A protein surface made of greasy side chains and glycine-bearing loops poses a double problem: a binder has to cover the nonpolar patches while finding hydrogen-bond partners for exposed backbone. Our target, a cystatin domain-containing protein from Bacteroidota (possibly just one domain of it), offers such a site, and the binder is a nanobody.

Target sequence: METQELVVGGWTKYHTLTPEDQKVFNEAMQGLVGVNYKPQEVSTQLVNGTNYRFKCLASLPGGSQVVWEAIVEIYAPINGNPHIVSIHRI

Starting nanobody: QVQLVESGGGLVQAGGSLRLSCAASERTFRIIFMGWFRQAPGKEREFVAAIVLDIDPIDYADSVKGRFTISRDNNKNTISLQMNSLKPEDTAVYYCAADAFDLDDPEPSLSSHWGQGTQVTVSS

Folding the sequences together gives this model.
């Protein structure tokens, strides 16, 4: 019988952001210059820290109204700052 | 580290043209966004033009549409800004900026990078 000491949790279902989810997103996105990401939903996975997958509406800063959907993946370590580890279009 | 190097600024008469270039120094990064911003004396930095590299949209500020054209070199991480029909109000420091992952980093993270800026002066 395999022990479970090394593997922690699956991903949650996508849900609306809590205030803590929004805070993590804002910290990780701070300082980006281009694409605007507006998070719609999030899924989380408990690891050594927390992995986040934010479903976002993405847009450009000009007047063109170009909009697409993207997943922004963020890792929030137990000690340290959240940071973006992946962005991909869906 | 990603370094952005701008060139092509200068002094030009109203109605003239300039072409700015911005080259990224490293090939081991994945650029998500690359574009041009400008800042005139006493004003806030404003968006000019951009390319999103995964999905090909190009965007321009309303004030430059029809006059400026952004393009990318297919063989390099280089963008250019062709500026035609220049007006005195286009006078500014023009900055190249990018959001990119450094793929040589053992834990890649998205970060923003700015060039040093290049002065464009349009005389009347």
């Amino acid at each position: 019988m395999e022990t479970q000491e090394l593997v922690v949790g699956g991903w949650t279902k996508y849900h609306t952001l809590t205030p803590e989810d929004q805070k993590v997103f804002n910290e990780a996105m701070q300082g980006l210059v281009g694409v605007n990401y507006k998070p719609q939903e999030v899924s989380t996975q408990l690891v050594n820290g927390t992995n986040y997958r934010f479903k976002c509406l993405a847009s450009l800063p000009g007047g063109s109204q170009v909009v697409w959907e993207a997943i922004v993946e963020i890792y929030a370590p137990i000690n340290g700052n959240p940071h973006i580890v992946s962005i991909h279009r869906i | 580290q990603v370094q952005l190097v701008e060139s092509g600024g200068g002094l030009v008469q109203a109605g003239g043209s300039l072409r700015l270039s911005c080259a990224a120094s490293e090939r081991t990064f994945r650029i998500i966004f690359m574009g041009w911003f400008r800042q005139a004396p006493g004003k806030e930095r404003e968006f000019v033009a951009a390319i999103v590299l995964d999905i090909d949209p190009i965007d321009y500020a309303d004030s430059v549409k029809g006059r400026f054209t952004i393009s990318r070199d297919n063989n390099k991480n280089t963008i250019s800004l062709q500026m035609n029909s220049l007006k005195p109000e286009d006078t500014a420091v023009y900055y190249c900026a990018a959001d990119a992952f450094d793929l040589d980093d053992p834990e890649p993270s998205l970060s923003s990078h700015w060039g040093q800026g290049t002065q464009v002066t349009v005389s009347s």

All structures and outcomes here come from computer prediction, with nothing measured at the bench. Numbering runs sequentially along each chain, without an antibody scheme. Each variant is built on, and compared with, the best design so far, called the incumbent. Mutations are always in the nanobody, whose binding loops are CDR1, CDR2 and CDR3.

## Variant 1: The edge of CDR3

What happens with Asp104 to Glu and Pro108 to Gly? Asp104 has no stable target contact, and Pro108 only grazes the target's Ile84 and Val85.

Prediction: The variant ranks lower. Neither new residue holds a contact, and the nanobody's Arg30 loses its hydrogen bond to the backbone of target Ile87. Swapping rigid proline for glycine may loosen the loop.

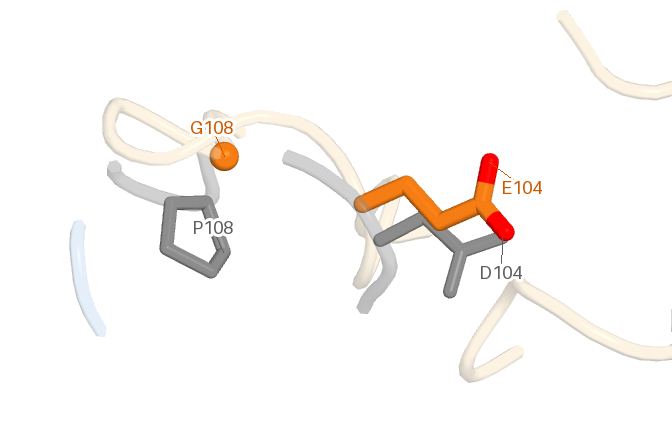
Pro108 to Gly and Asp104 to Glu, with old side chains gray and new ones orange; target residues, blue in these close-ups, are too distant to appear here. Throughout, dashed lines are the polar contacts of just the one model drawn; the text follows the consensus of the predictions, so the two can differ.

## Variant 2: Longer polar side chains

How do Asp99 to Glu and Ser112 to Gln fare in CDR3? Asp99 rests against the target's Leu32 and hydrogen-bonds to the backbone of Val33 and Gly34, while Ser112 bonds to that of Gly31.

Prediction: The pair is expected to help, and it becomes the incumbent. Both new residues preserve those contacts. Framework Phe37 takes over from Phe33 against target Val33, and the nanobody's Phe101 gains target Ile87. Longer side chains may let the surfaces settle together better, though neither mutation can be credited alone.

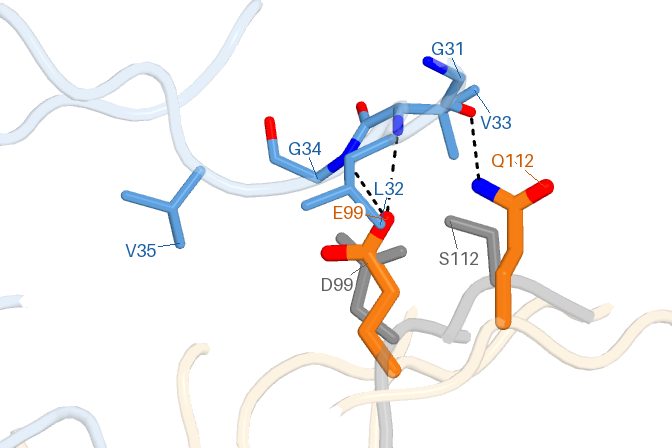
Asp99 to Glu and Ser112 to Gln beside target residues Gly31 to Val35.

## Variant 3: Glutamate and methionine

What about Phe33 to Glu in CDR1 with Leu110 to Met in CDR3? Phe33 lies against the target's Gly34, Val35 and Leu60. Leu110 touches target Leu32 and Ile84, and shares a backbone-to-backbone hydrogen bond with Ile84.

Prediction: This ranks far lower, with no reliable placement on the target. A charge on a nonpolar patch is a plausible cause, though methionine may contribute.

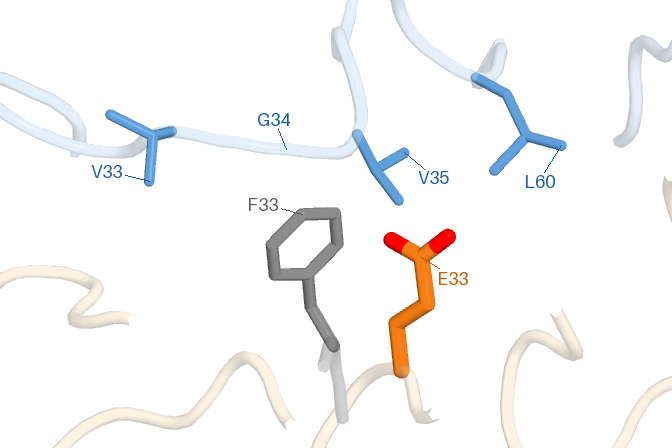
Phe33 to Glu near target Val33, Gly34, Val35 and Leu60.

## Variant 4: Leucine and aspartate

What follows from Pro57 to Leu in CDR2 with Glu99 to Asp? Pro57 touches the target's Leu60 and Trp68, while Glu99 meets Leu32 and bonds to the Val33 and Gly34 backbone.

Prediction: The two designs rank about level, so the incumbent stays. Leu57 touches target Val66 instead, and Asp99 keeps the backbone bonds. Either acid seems workable at 99, although opposing effects could cancel.

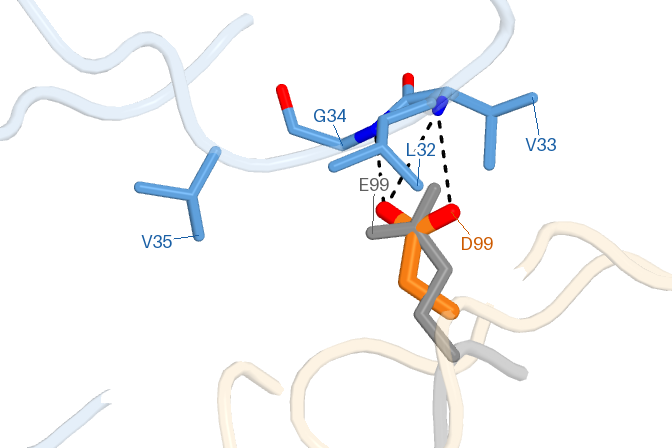
Glu99 to Asp beside target Leu32, Val33, Gly34 and Val35.

## Variant 5: Leucine and lysine

What do Phe33 to Leu and Glu99 to Lys do? Both original residues meet the target loop around Gly34, one with a ring and one through hydrogen bonds.

Prediction: The variant comes out far behind, without a dependable binding arrangement. Lysine cannot accept hydrogen bonds from backbone NH groups as a carboxylate can, and leucine offers less surface than phenylalanine. Either could matter.

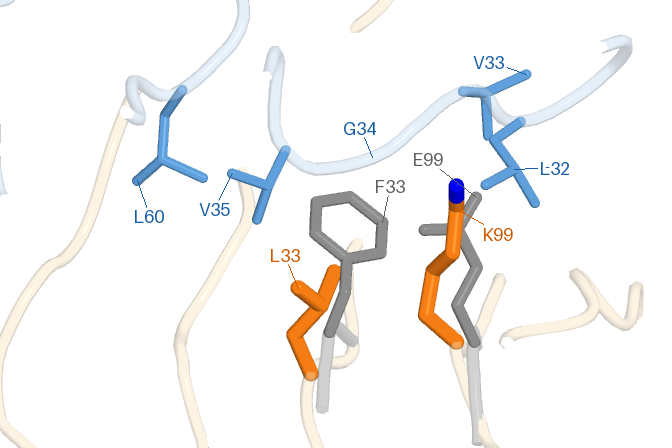
Phe33 to Leu and Glu99 to Lys, overlaid on the incumbent's pose near target Leu32 to Val35 and Leu60.

## Variant 6: Leucine and glycine

How does the interface respond to Ile55 to Leu and Leu110 to Gly? Ile55, in CDR2, contacts the target's Trp68 and Arg89, while Leu110 spans Leu32 and Ile84.

Prediction: These mutations are expected to hurt badly, and the docking becomes uncertain. Glycine is the likelier culprit, since it removes the side chain that links a target loop to a strand.

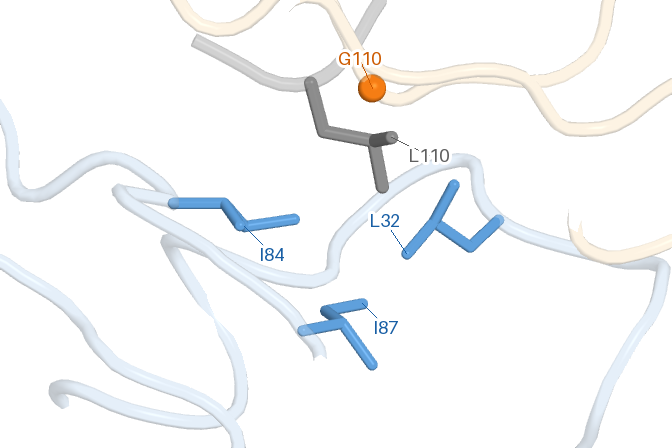
Leu110 to Gly near target Leu32, Ile84 and Ile87.

## Variant 7: The aromatic rings

What if Phe33 to Glu is paired with Phe101 to Pro? Phe33 covers the target's Gly34, Val35 and Leu60, and Phe101 in CDR3 lies along the strand from Ile84 to Ile87.

Prediction: The ranking falls steeply, and no credible complex emerges. Both rings give up broad nonpolar contact, which probably costs a lot, and proline may also bend CDR3.

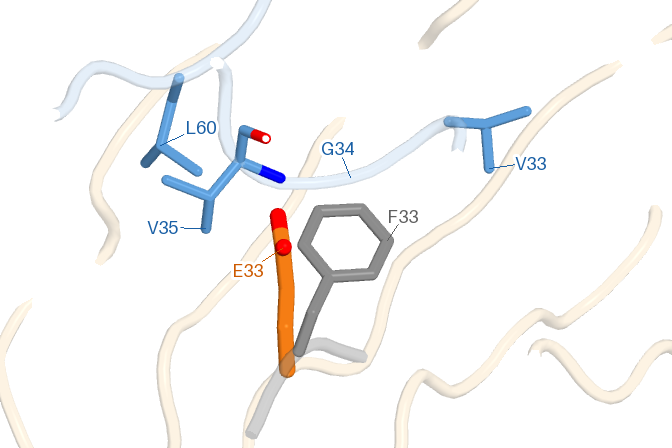
Phe33 to Glu, overlaid on the incumbent's pose near target Val33, Gly34, Val35 and Leu60.

## Variant 8: Neutral polar side chains

Where do Asp59 to Asn and Leu110 to Ser lead? Asp59, in CDR2, touches the target's Leu60 and bonds to the Gly62 and Ser64 backbone. Leu110 sits against target Leu32 and Ile84.

Prediction: Much weaker binding is predicted, with no trustworthy pose. Asparagine trades an acceptor oxygen for a donor group, while serine is small and polar for a greasy spot. Their effects cannot be separated.

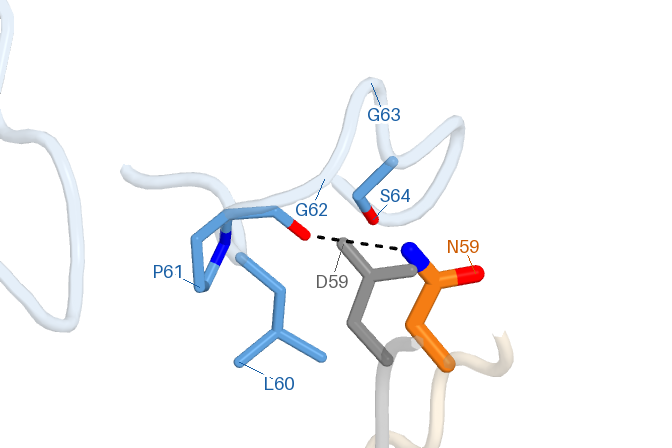
Asp59 to Asn beside the target loop from Leu60 to Ser64.

## Variant 9: Similar chemistry, different size

How about Asp59 to Glu with Phe101 to Leu? Asp59 bonds to the target's Gly62 and Ser64 backbone, and Phe101 covers Ile84 to Ile87.

Prediction: The variant ranks far lower. Glu59 still touches target Leu60 and Gly62 but loses the backbone bonds, and Leu101 only skims the strand. A new bond from Gln112 to the target's Val33 backbone does not make up for it. Length and shape appear to matter even when chemistry is conserved.

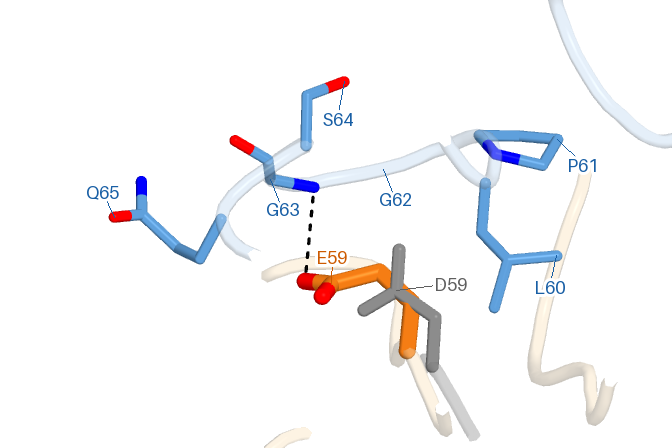
Asp59 to Glu beside target residues Leu60 to Gln65.

## Variant 10: Hydroxyl groups

What comes of Glu99 to Ser and Pro108 to Tyr? Glu99 touches the target's Leu32 and bonds to Val33 and Gly34, while Pro108 brushes Ile84 and Val85.

Prediction: This lands far behind the incumbent. Ser99 keeps only the Val33 bond, and Tyr108 still makes just glancing contact. Glu107 gains a bond to target His83, but Arg30 and Phe101 lose target Ile87. Serine may be a poor stand-in for a carboxylate, and losing proline may reshape CDR3.

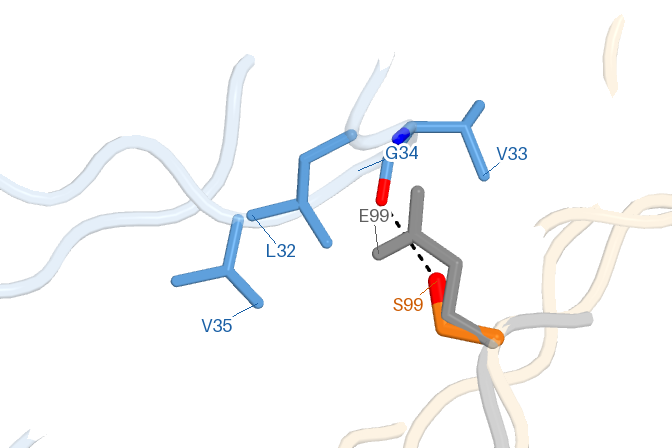
Glu99 to Ser beside target Leu32, Val33, Gly34 and Val35.

## Variant 11: Tyrosine and proline

What is the effect of Ile32 to Tyr in CDR1 with Leu110 to Pro? Ile32 lightly touches the target's Tyr37, while Leu110 meets Ile84 through both side chain and backbone.

Prediction: The pair is expected to hurt severely, leaving the nanobody's position unresolved. Proline lacks a backbone NH and restricts the chain, so it may disrupt the pairing with Ile84. Tyrosine's share is unknown.

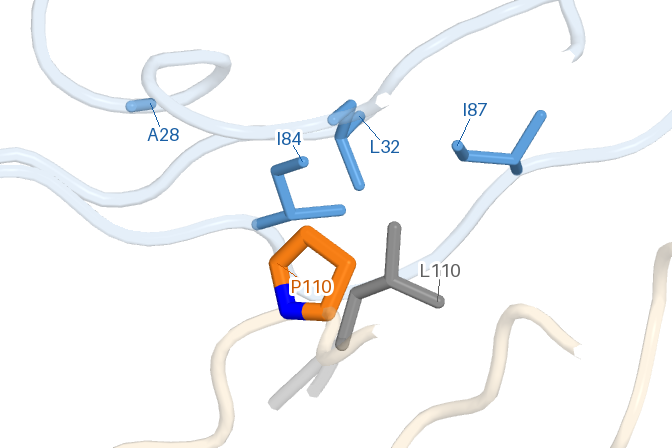
Leu110 to Pro near target Ala28, Leu32, Ile84 and Ile87.

## Variant 12: Shorter side chains

How do Phe33 to Asp and Ile55 to Val compare with the incumbent? Phe33 contacts the target's Gly34, Val35 and Leu60, and Ile55 contacts Trp68 and Arg89.

Prediction: They rank far lower, and no convincing pose is found. Aspartate probably suits this nonpolar patch poorly, though valine's shorter reach could add to the loss.

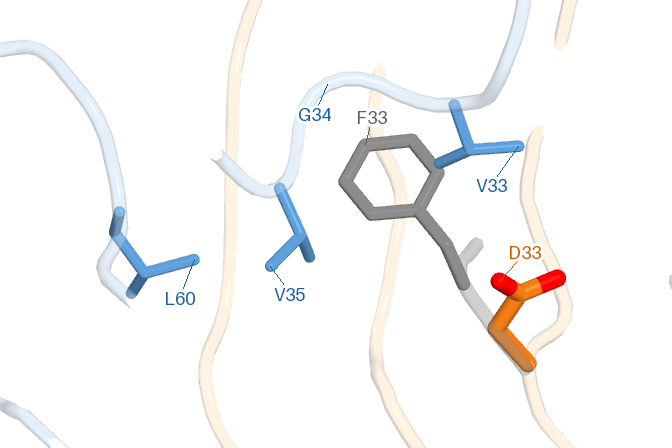
Phe33 to Asp near target Val33, Gly34, Val35 and Leu60.

## Variant 13: Nonpolar replacements

What happens with Phe33 to Leu and Glu99 to Met? Phe33 rests on the target's Gly34, Val35 and Leu60, while Glu99 bonds to the Val33 and Gly34 backbone.

Prediction: Binding is predicted to be much weaker, and the complex is poorly defined. Methionine approximates glutamate's length without its strong acceptors. Leu33 is also present in variant 5, however, and could explain both results.

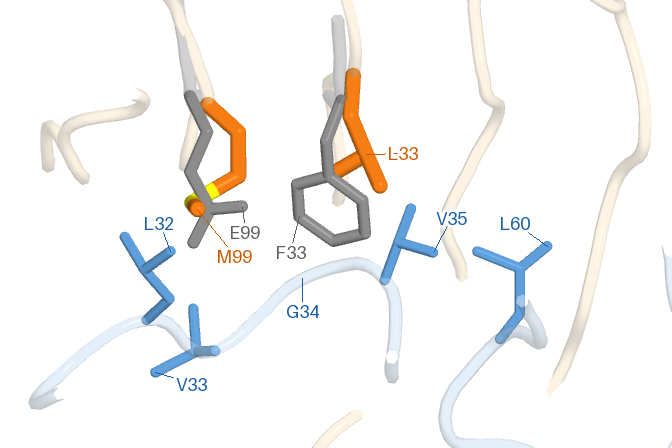
Phe33 to Leu and Glu99 to Met, overlaid on the incumbent's pose near target Leu32 to Val35 and Leu60.

## Variant 14: Around target Leu60

What do Phe33 to Gln and Asp59 to Ser bring? Both original residues touch the target's Leu60, and Asp59 also bonds to the loop just beyond it.

Prediction: The variant falls far behind, with its placement in doubt. Glutamine is uncharged, so the trouble at 33 may be loss of the ring itself. Serine might also be too short to reach the loop backbone.

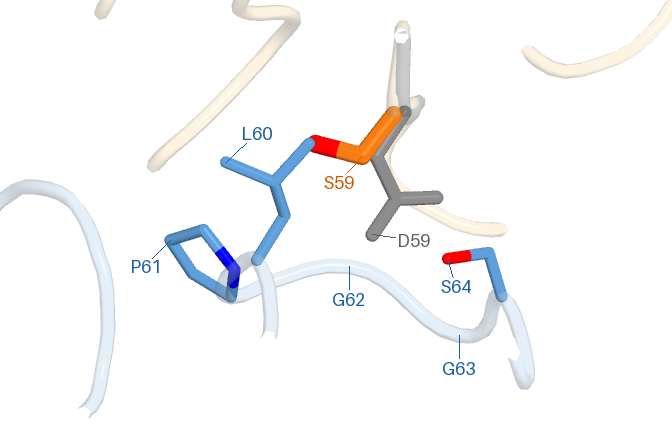
Asp59 to Ser, overlaid on the incumbent's pose beside target Leu60 to Ser64.

## Variant 15: Added bulk

How do Ile58 to Tyr in CDR2 and Glu99 to Trp fare? Ile58 only grazes the target's Leu60, whereas Glu99 is hydrogen-bonded to the Val33 and Gly34 backbone.

Prediction: They rank much lower and yield no reliable complex. Tryptophan removes the carboxylate and may crowd the target loop, though tyrosine could contribute too.

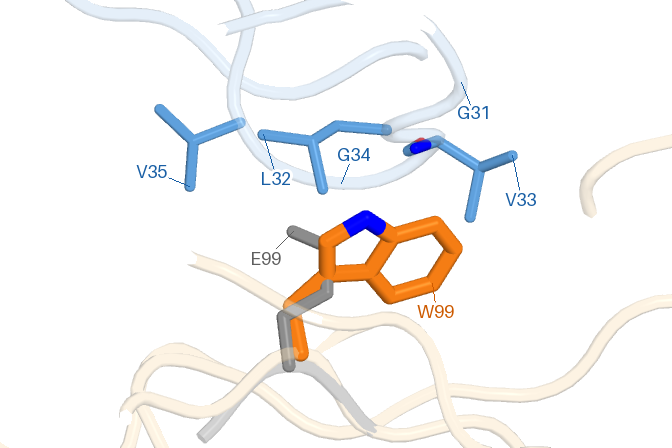
Glu99 to Trp, overlaid on the incumbent's pose beside target Gly31 to Val35.

## Variant 16: Branching and flexibility

What about Ile55 to Leu with Pro108 to Gly? Ile55 lies against the target's Trp68 and Arg89, and Pro108 brushes Ile84 and Val85.

Prediction: The variant comes out behind, though not drastically. Leu55 keeps both partners, and Gly108 just grazes Ile84. Variant 1 shares Gly108 and also drops, which suggests the proline helps shape CDR3. The milder result also points to Gly110 as the main problem in variant 6.

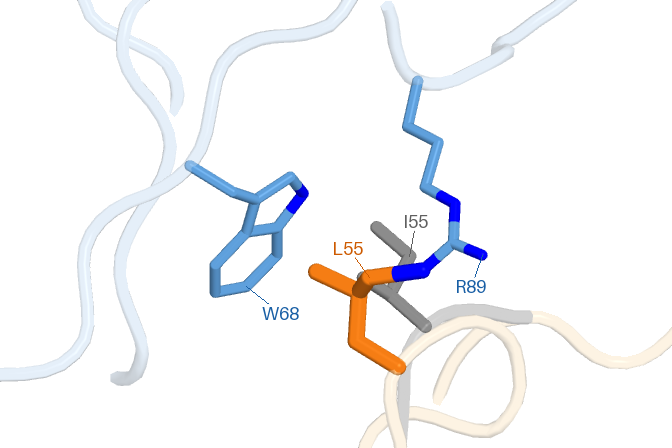
Ile55 to Leu beside target Trp68 and Arg89.

## Variant 17: Long charged side chains

What follows from Asp59 to Glu and Leu110 to Arg? Asp59 bonds to the target's Gly62 and Ser64 backbone, and Leu110 nestles against Leu32 and Ile84.

Prediction: A large drop is predicted, with no settled pose. Glu59 already loses its bonds in variant 9, and arginine probably adds the cost of putting charge between nonpolar side chains.

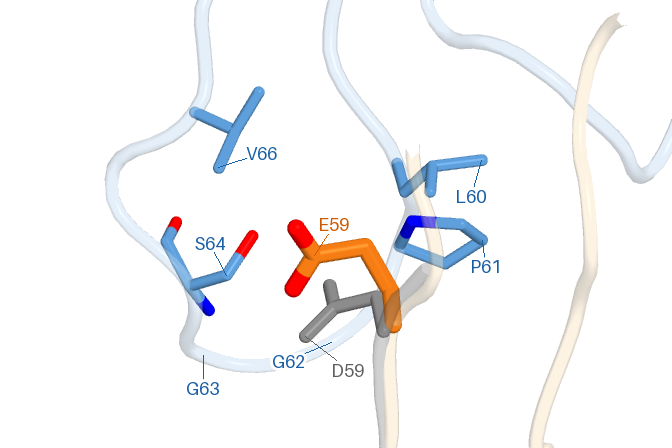
Asp59 to Glu, overlaid on the incumbent's pose near target Leu60 to Val66.

## Variant 18: Alanine and leucine

How do Pro57 to Ala and Asp102 to Leu perform? Pro57 touches the target's Leu60 and Trp68, while Asp102 in CDR3 has no persistent contact.

Prediction: This variant is predicted to bind more tightly and becomes the incumbent. Neither new residue holds a target contact. The nanobody's Phe33 shifts from target Leu60 to Pro61, Val52 gains target Val35, and Asp59 releases Ser64 while keeping its Gly62 bond. The contacts do not clearly explain the gain, which may come indirectly from loop shape.

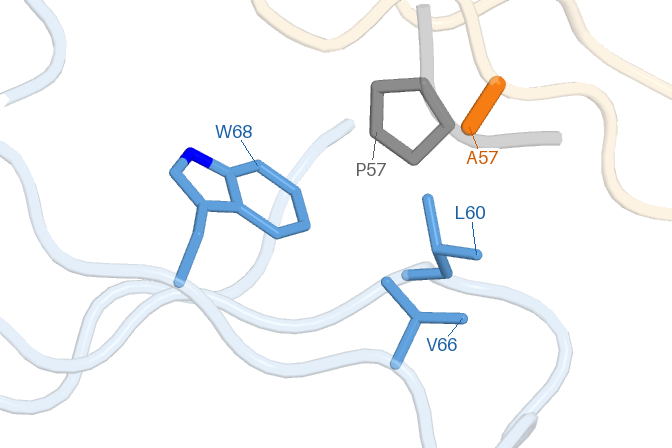
Pro57 to Ala near target Leu60, Val66 and Trp68.

## What this target wants

The best design is variant 18, which carries Pro57 to Ala, Asp99 to Glu, Asp102 to Leu and Ser112 to Gln. It ranks far above the starting nanobody, with a confidently predicted interface.

Final nanobody: QVQLVESGGGLVQAGGSLRLSCAASERTFRIIFMGWFRQAPGKEREFVAAIVLDIDAIDYADSVKGRFTISRDNNKNTISLQMNSLKPEDTAVYYCAAEAFLLDDPEPSLSQHWGQGTQVTVSS

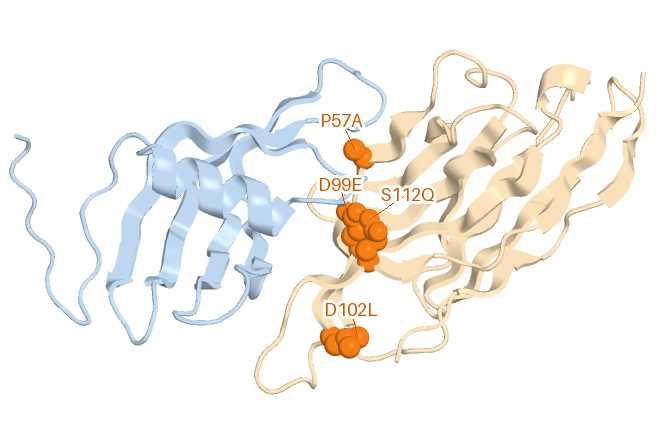
The final complex, with the target pale blue, the nanobody pale orange and the mutated side chains as orange spheres.

Because mutations come in pairs, lessons about single positions are inferences. The predictions favor large nonpolar side chains at the core: Phe33 against the target's Gly34 and Pro61, Phe101 along its strand from Ile84 to Ile87, and Leu110 between its Leu32 and Ile84, with the backbone bond intact. The nanobody's Val52 and Ile55 cover target Trp68, while framework Phe37, Phe47 and Trp114 meet the target's loops.

For exposed target backbone, the predictions favor acids of suitable length: aspartate at 59 for Gly62, and glutamate or aspartate at 99 for Val33 and Gly34. Gln112 adds a bond to target Gly31. Proline seems worth keeping at 108, whereas 57 tolerates change.

They disfavor shrinking the aromatic rings, putting polar or charged groups at 33 or 110, replacing Leu110 with glycine or proline, lengthening Asp59, and giving up either acid.